# Antibody Fv variants against a Paracoccus DUF1902 protein

Target, the DUF1902 domain-containing protein from Paracoccus: MSEAPIVVKVGWDGGAGVWVATSDDVRGLAVEADDFAKLNEKVKLALYDLIELNGFPHKGDEIPLNLVKEDTLSFAECA

Starting Fv, with VH and VL each numbered sequentially: VH: EVQLVESGGGLVQPGGSLRLSCAASEISFRHNIMRWVRQAPGKGLEWVSDILDRGVSWYADSVKGRFSISRDNSKNTMYLQMSDLRAEDTAVYYCARGTPESPFGMNVWGQGTTVTVSS VL: DIQMTQSPASLSASVGDRVTISCQASQDILGFLNWYQHKPGRAPKLLIFDASNLHTGVPSRFSGSGSGTHFTLTISSLQPEDIATYYCLQEGGSPHTFGGGTKVEIK

Folding the sequences together gives this model.
């Protein structure tokens, strides 16, 4: 039985030199790391705690997790 | 009846270090977010840091790189290690804890401990 | 960082008056805003969590409303024990930020 994954949005903050992870699915998730592997580990550690605190509904022993980086192609005023 | 008690405040010179402690007398830290909040003389409240049960933590920009939050759940104690202290770190420091009803709402607070950074 | 603008900075009202305090966020924080009461020499006390939920044991004369960027705390009938400074705290983004506070006094 599959469940809908927790979606974690991941982005690079060039000004601070860190990866940043947040989620609309799990309140309180705001994780930073200068390395993506470190970010992924911190996200999992934080999610264990935050899921317990928020009572996030799930049916199995495992919850699927999607780390999603959204990016944009810019077509600013080409003339 | 539930209490958090801060300790470790005092007078320190700029560039110095202090470690604050926050101990619970009748509550467990397990499965709770713990928080430090400070108030400088004549100023409002400022959030300093949070820590989760498994140690993931966050800091205000003003203290990032200088302060380190930690917790020892077996002792029901949270710590704030402060380094490279500056005059603007002078404040009363409060610890606070959330509950399952309001994990982020911080409904249990200590009385505060005073840190003075002065030459 | 999300800036919280709290107004007024201070107010003076009579016992029984209705008092309204507002907080404006620089970015959408959904409903993730809490209200605290802080009296000198005392620890801060949670009044309202998540914009509108009254914390257990807080008198029903306190209420909160708002979402997005604009929030209010209302005391429907001011009592002498409500003399304090009131703070909003946003938890919609990191770092978490307090408003500047509103000092409430009795005339």
């Amino acid at each position: 039985m599959s469940e809908a994954p927790i979606v974690v949005k991941v982005g690079w903050d060039g000004g601070a030199g860190v990866w940043v992870a947040t989620s609309d699915d799990v309140r309180g998730l705001a994780v930073e790391a200068d390395d993506f592997a470190k970010l992924n580990e911190k996200v999992k550690l934080a999610l264990y705690d935050l899921i317990e605190l928020n009572g996030f509904p799930h049916k199995g022993d495992e919850i699927p997790l999607n780390l999603v980086k959204e990016d944009t192609l810019s077509f600013a005023e080409c003339a | 009846e539930v209490q958090l008690v801060e300790s470790g405040g005092g007078l320190v010179q700029p560039g110095g270090s202090l470690r604050l402690s926050c101990a619970a007398s009748e509550i467990s830290f397990r499965h709770n977010i713990m928080r430090w909040v400070r108030q400088a003389p004549g100023k409002g409240l400022e959030w300093v840091s949070d820590i989760l049960d498994r140690g993931v933590s966050w800091y205000a920009d003003s203290v990032k790189g200088r302060f380190s939050i930690s917790r020892d759940n077996s002792k029901n104690t949270m710590y704030l290690q402060m380094s490279d202290l500056r005059a603007e770190d002078t404040a009363v420091y409060y610890c606070a804890r959330g509950t399952p009803e309001s994990p982020f709402g911080m409904n249990v607070w200590g009385q505060g401990t005073t840190v003075t950074v002065s030459s | 960082d999300i800036q919280m603008t709290q107004s007024p900075a201070s107010l003076s009202a009579s016992v029984g008056d209705r008092v309204t305090i507002s907080c404006q966020a620089s970015q959408d924080i959904l409903g993730f805003l809490n209200w605290y009461q802080h009296k000198p020499g005392r620890a801060p006390k949670l009044l309202i969590f998540d914009a509108s939920n009254l914390h257990t044991g807080v008198p029903s004369r306190f209420s909160g409303s708002g979402s997005g960027t604009h929030f209010t705390l209302t005391i429907s009938s001011l009592q002498p024990e409500d003399i304090a400074t009131y703070y909003c705290l946003q938890e919609g983004g990191s770092p978490h930020t307090f408003g500047g506070g509103t000092k409430v006094e009795i005339k």

All structures and binding effects here are computed rather than measured, and come from assessing the interfaces of predicted complexes.

## Variant 1

VH p.Val56Tyr/p.Trp58Met is predicted to bind more weakly than the starting design, which remains the current lead. In the lead's CDR-H2, Val56 rests against target Leu45 and Ala46, while Trp58 covers target Ala30 and hydrogen-bonds to its backbone. The variant cannot be placed reliably, so its contacts are unknown.

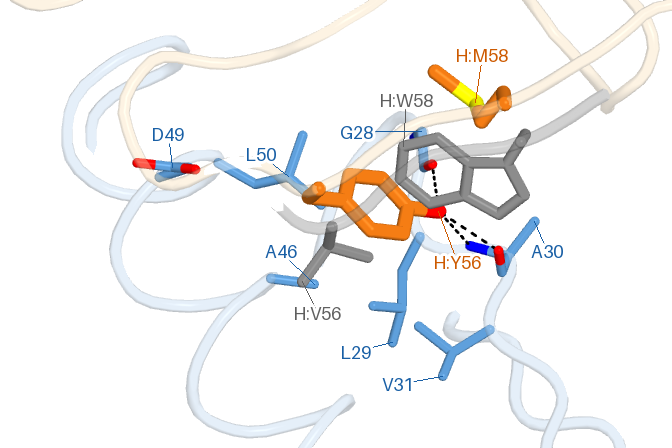
VH p.Val56Tyr/p.Trp58Met near target Ala30, Val31 and Ala46, with old side chains gray, new ones orange and target residues blue. In every panel, a dashed line is a polar contact in that particular model; the text goes by what most predictions agree on, which may be fewer bonds.

## Variant 2

The calculation disfavors VH p.Arg54Trp. The CDR-H2 arginine lies along Leu45, Tyr48 and Asp49 of the target helix, forming a salt bridge and a backbone hydrogen bond with Asp49. Tryptophan cannot supply that charge pairing, a plausible cost, although the variant's pose is too uncertain to interpret.

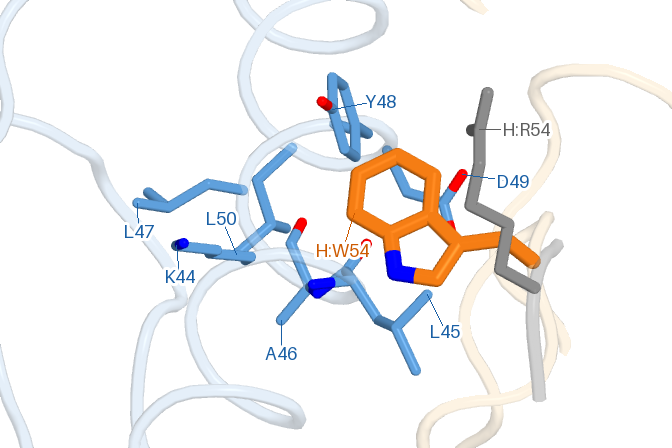
VH p.Arg54Trp laid onto the earlier design's pose, beside target Leu45, Tyr48 and Asp49.

## Variant 3

For VH p.Leu52Met/p.Pro103Ser, the predicted effect is negative. VH Leu52 sits against target Ala46, Asp49 and Leu50, and Pro103 in CDR-H3 meets target Leu53. More flexible replacements may fit this largely nonpolar surface less well, but no dependable complex emerges, and neither change can be singled out.

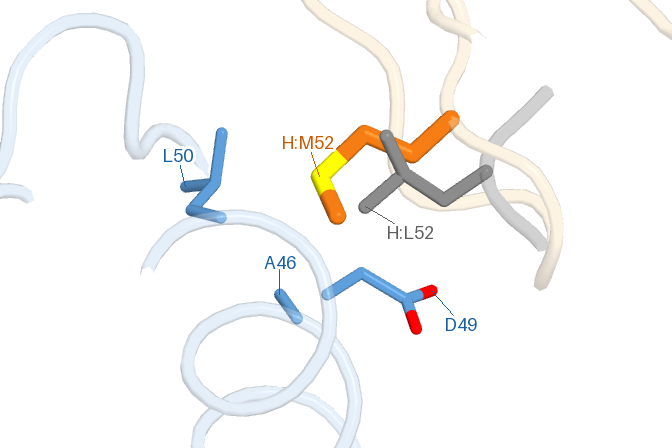
VH p.Leu52Met with target Ala46, Asp49 and Leu50.

## Variant 4

VH p.His31Leu/p.Leu52Phe/p.Arg54Tyr with VL p.Ser94Phe is expected to be a weaker binder. The changes remove the CDR-H1 histidine that hydrogen-bonds to target Glu52 and the arginine that pairs with target Asp49. They also add bulk at VH 52, against the helix, and at VL 94, which grazes target Ala30. With the docking unresolved, the cause stays open.

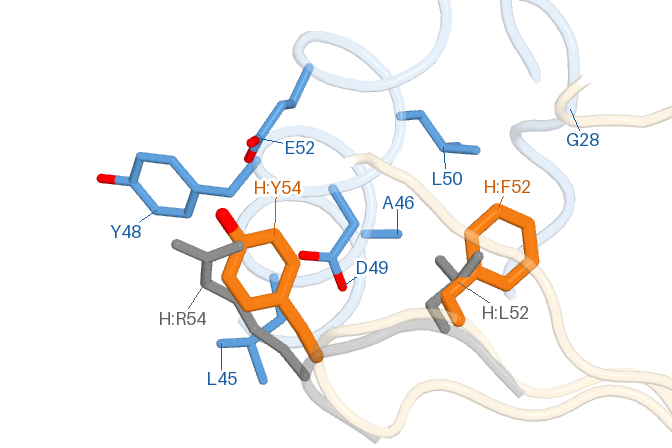
VH p.Leu52Phe/p.Arg54Tyr overlaid on the earlier design's pose, with target Leu45, Tyr48, Asp49 and Leu50.

## Variant 5

VH p.Asp53Pro is predicted to bind more tightly and becomes the current lead. The CDR-H2 aspartate makes a backbone hydrogen bond to target Asp49, but also brings negative charges close together. Proline simply rests against Asp49. Relief of that repulsion, perhaps helped by a stiffer loop, seems to outweigh losing both this hydrogen bond and the contact between VH His31 and target Glu52.

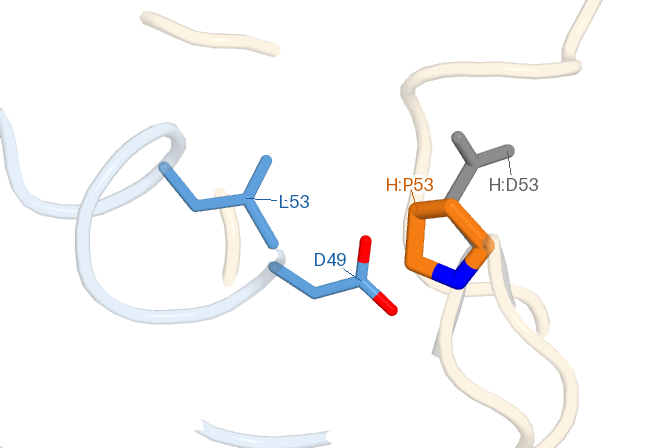
VH p.Asp53Pro beside target Asp49 and Leu53.

## Variant 6

VH p.Arg54Lys with VL p.Ser94Asp is disfavored by the calculation relative to the new lead. Lysine keeps the arginine's contacts, including the salt bridge to target Asp49, and Asp94 in CDR-L3 engages target Ala30 more fully than serine does. The contacts do not explain the result, and either change could be responsible.

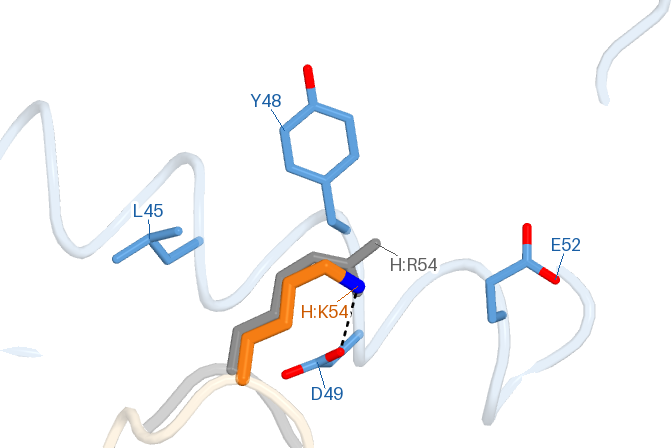
VH p.Arg54Lys with target Leu45, Tyr48, Asp49 and Glu52.

## Variant 7

The predicted effect of VH p.Pro103Gln with VL p.Phe32Ile is negative. VH 103 trades target Leu53 for Asn54, while the CDR-L1 isoleucine still meets target Arg27. Elsewhere, VH Leu52 and Phe104 both lose contact with target Leu50, suggesting that the pair leaves the helix's leucines less well covered.

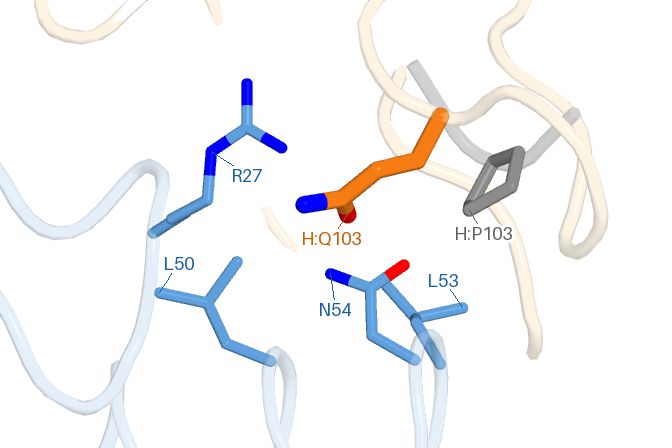
VH p.Pro103Gln among target Arg27, Leu50, Leu53 and Asn54.

## Variant 8

VH p.Arg54Leu is predicted to bind much more weakly. Leucine preserves the packing against target Leu45, Tyr48 and Asp49, as well as the backbone hydrogen bond, but the salt bridge disappears. This clean comparison suggests that charge pairing with Asp49 contributes something nonpolar contact cannot replace.

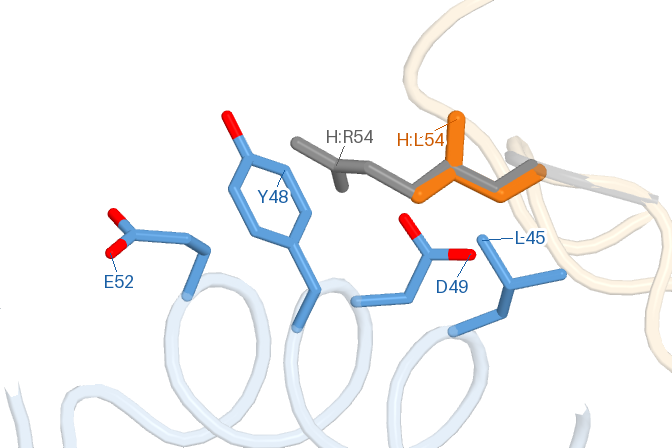
VH p.Arg54Leu alongside target Leu45, Tyr48 and Asp49.

## Variant 9

The calculation strongly disfavors VH p.Arg54Tyr on its own. No trustworthy pose shows what becomes of the arginine's contacts along the helix. Like tryptophan and leucine, tyrosine offers target Asp49 no positive charge, which may account for the result.

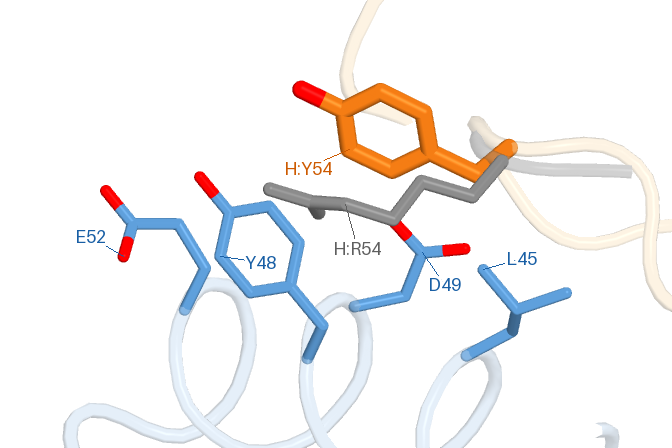
VH p.Arg54Tyr with target Leu45, Tyr48 and Asp49.

## Variant 10

VH p.His31Lys/p.Pro53Glu/p.Arg54Ser with VL p.Gly92Ser is expected to be a far weaker binder. In the lead, VH His31 only brushes target Glu52 and Leu53, VL Gly92 has no persistent contact, and VH Pro53 and Arg54 both meet target Asp49. Restoring an acid there while removing the arginine could be costly, but the variant's placement is too uncertain to confirm this.

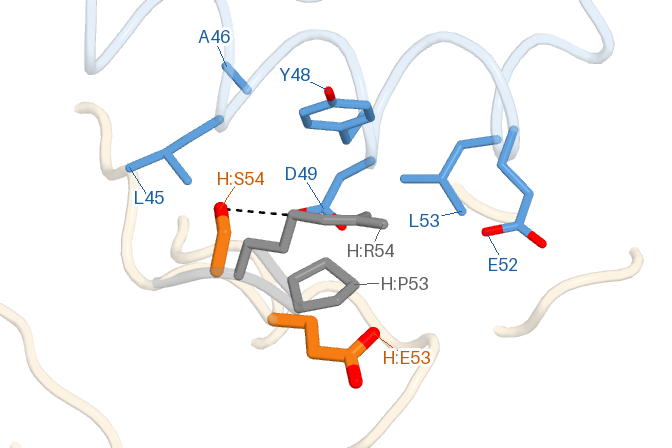
VH p.Pro53Glu/p.Arg54Ser near target Tyr48, Asp49, Glu52 and Leu53.

## Variant 11

VH p.Leu52Val has a large negative predicted effect. Leucine reaches target Ala46, Asp49 and Leu50, whereas the valine variant has no well-defined binding pose. Valine is shorter and branches nearer the backbone, so this site may depend on leucine's shape as well as its hydrophobicity. The earlier methionine and phenylalanine variants are consistent with this, though both carry other changes.

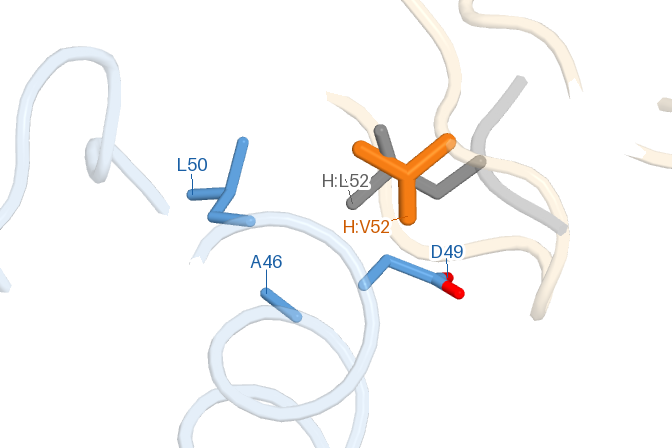
VH p.Leu52Val beside target Ala46, Asp49 and Leu50.

## Variant 12

VH p.His31Arg/p.Arg54Ser is predicted to bind more weakly. VH 31 stays peripheral, keeping only a faint contact with target Leu53. VH Ser54 retains the backbone hydrogen bond and adds hydrogen bonding to target Asp49, but gives up the salt bridge and the packing along the helix. That looks like a poor exchange, although its effect is not isolated.

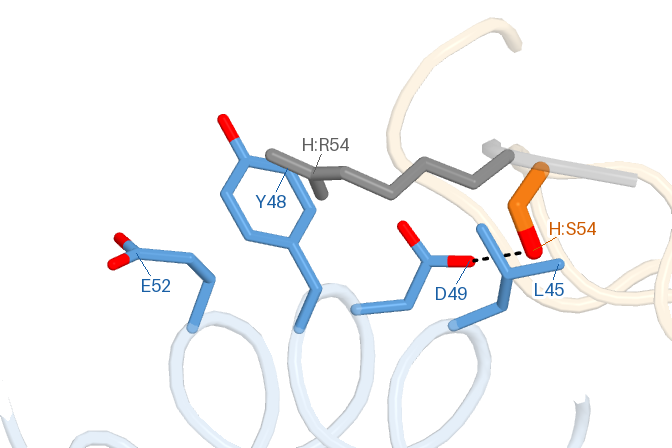
VH p.Arg54Ser with target Leu45, Tyr48 and Asp49.

## Variant 13

VH p.Ile33Lys/p.Trp58Tyr/p.Pro100Trp/p.Pro103Val is disfavored by the calculation. VH Trp58 only skims target Gly28 in the current lead, while tyrosine hydrogen-bonds to that backbone and lies against target Ala30. VH 100 and 103 keep their respective light and close contacts with target Leu53. However, VH 33 loses Leu53 and VH Phe104 loses target Leu50, and these nonpolar losses may outweigh the new hydrogen bond.

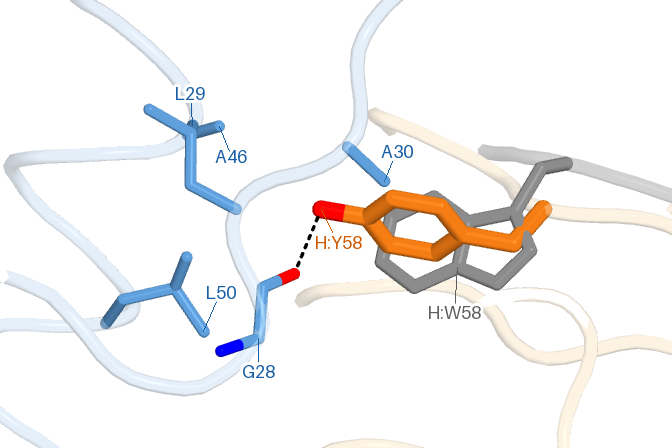
VH p.Trp58Tyr near target Gly28, Leu29 and Ala30.

## Variant 14

With VH p.Phe104Leu, the Fv is expected to be a weaker binder. The CDR-H3 phenylalanine spans target Arg27 and Gly28 in a loop and Leu50 on the helix, but leucine holds only Arg27. The ring's reach appears useful, and a new contact between VH Pro53 and target Leu53 does not compensate.

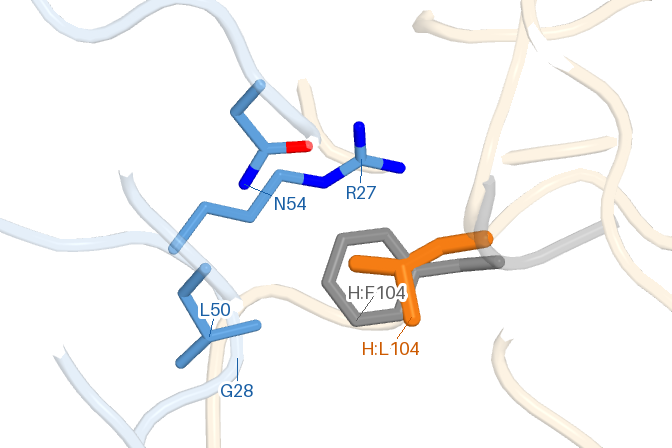
VH p.Phe104Leu among target Arg27, Gly28, Leu50 and Asn54.

## Variant 15

The predicted effect of VH p.Ile33Val is about neutral, and the current lead keeps isoleucine. Shortening this CDR-H1 side chain reduces close packing with target Leu53 to a glancing touch. The position seems to tolerate a slightly smaller nonpolar residue.

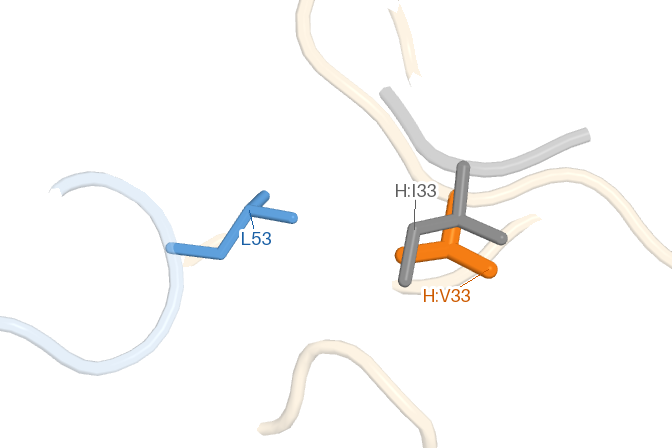
VH p.Ile33Val beside target Leu53.

## Variant 16

VL p.Phe32Tyr/p.Ser94Thr is favored by the calculation and joins VH Pro53 in the current lead. Tyrosine, like phenylalanine, lies against target Arg27, a suitable partner for an aromatic ring. Threonine, like serine, only grazes target Ala30. These unchanged contacts do not explain the gain, though a new one between VH Phe104 and target Leu53 may contribute. Neither change can be credited alone.

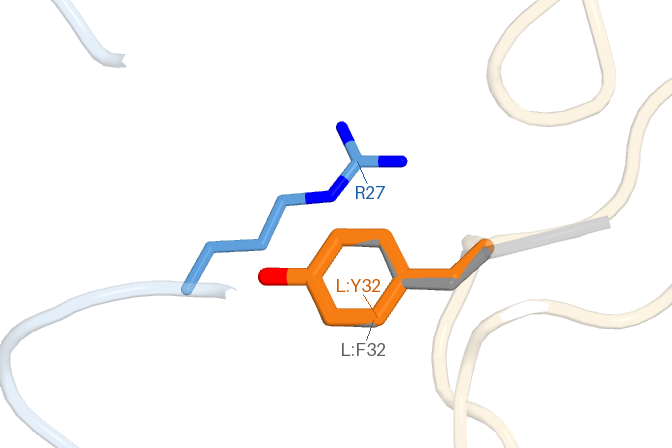
VL p.Phe32Tyr with target Arg27.

## Variant 17

VH p.His31Lys/p.Trp58Gly/p.Gly105Ala/p.Asn107Ala is predicted to bind more tightly, and all four changes pass into the current lead. VH 31 still just brushes target Leu53, and CDR-H3 positions 105 and 107 have no lasting target contact before or after. VH Gly58 gives up the packing and hydrogen bond that tryptophan makes with target Ala30 in the preceding lead, while VH Val56 gains target Lys42. The loops may settle differently, but the contacts offer no clear explanation.

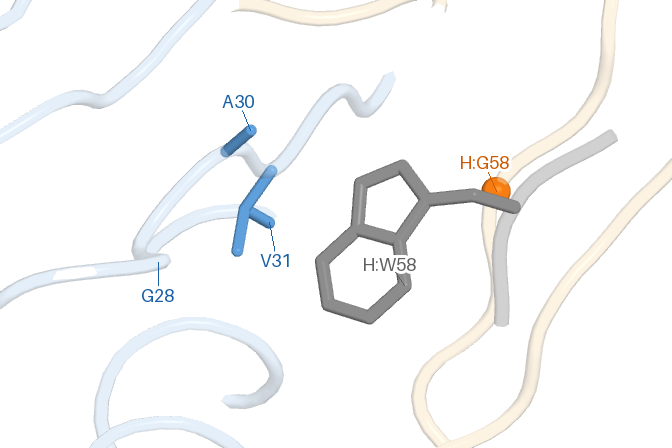
VH p.Trp58Gly near target Gly28, Ala30 and Val31.

## Variant 18

For VH p.Val56Tyr alone, the predicted effect is negative, so valine stays. Valine fits against target Lys42, Leu45 and Ala46. Tyrosine keeps Lys42 and Ala46, reaches target Val31 and hydrogen-bonds to the target backbone at Ala30 and Glu32, but loses Leu45. A compact fit on the helix may matter more than added hydrogen bonds, a reading compatible with variant 1.

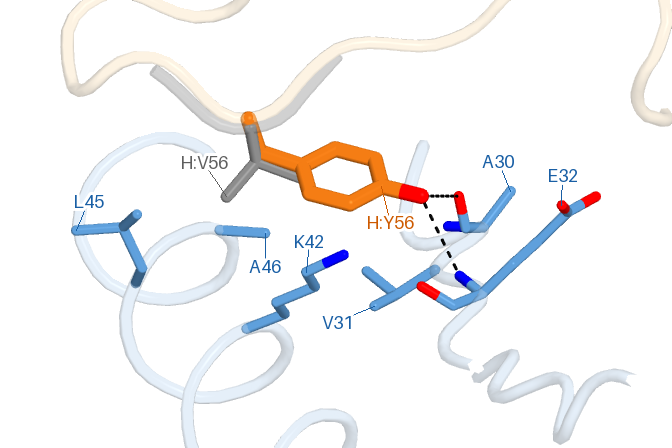
VH p.Val56Tyr among target Ala30, Glu32, Lys42, Leu45 and Ala46.

## Final design

The best design overall is variant 17: VH: EVQLVESGGGLVQPGGSLRLSCAASEISFRKNIMRWVRQAPGKGLEWVSDILPRGVSGYADSVKGRFSISRDNSKNTMYLQMSDLRAEDTAVYYCARGTPESPFAMAVWGQGTTVTVSS VL: DIQMTQSPASLSASVGDRVTISCQASQDILGYLNWYQHKPGRAPKLLIFDASNLHTGVPSRFSGSGSGTHFTLTISSLQPEDIATYYCLQEGGTPHTFGGGTKVEIK

It carries VH p.His31Lys/p.Asp53Pro/p.Trp58Gly/p.Gly105Ala/p.Asn107Ala and VL p.Phe32Tyr/p.Ser94Thr. Its interface is modelled with confidence, and it is predicted to bind much more tightly than the starting Fv.

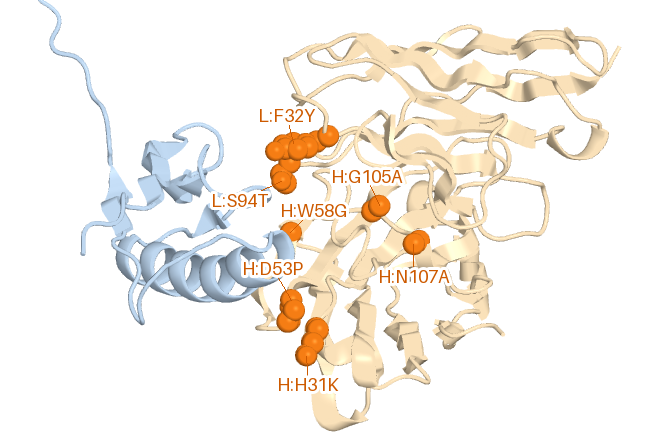
The whole final complex, with the target pale blue, the binder pale orange and side chains that differ from the start as orange spheres.

## What this target wants from a binder

The predictions favor a CDR-H2 that matches the target helix in charge and shape. At target Asp49, they prefer arginine at VH 54 and proline over aspartate at VH 53. Leucine at VH 52 and compact valine at VH 56 suit the neighboring surface around target Leu45, Ala46 and Leu50.

Further along the helix, the favored designs cover target Leu53 with VH Pro103 and isoleucine or valine at VH 33. The aromatic VH Phe104 bridges target Leu50 and Arg27, and Arg27 also meets a ring at VL 32 and forms a salt bridge with VL Asp50. Framework VH Lys64 pairs with target Glu32, though no variant tests either of these charge pairs. Tryptophan at VH 58 is dispensable, at least alongside the other final changes.

The calculations argue against an acid at VH 53, an uncharged residue at VH 54, shorter side chains at VH 52 or 104, and a bulky ring at VH 56. They also disfavor variants that gain hydrogen bonds while giving up nonpolar contact with the helix.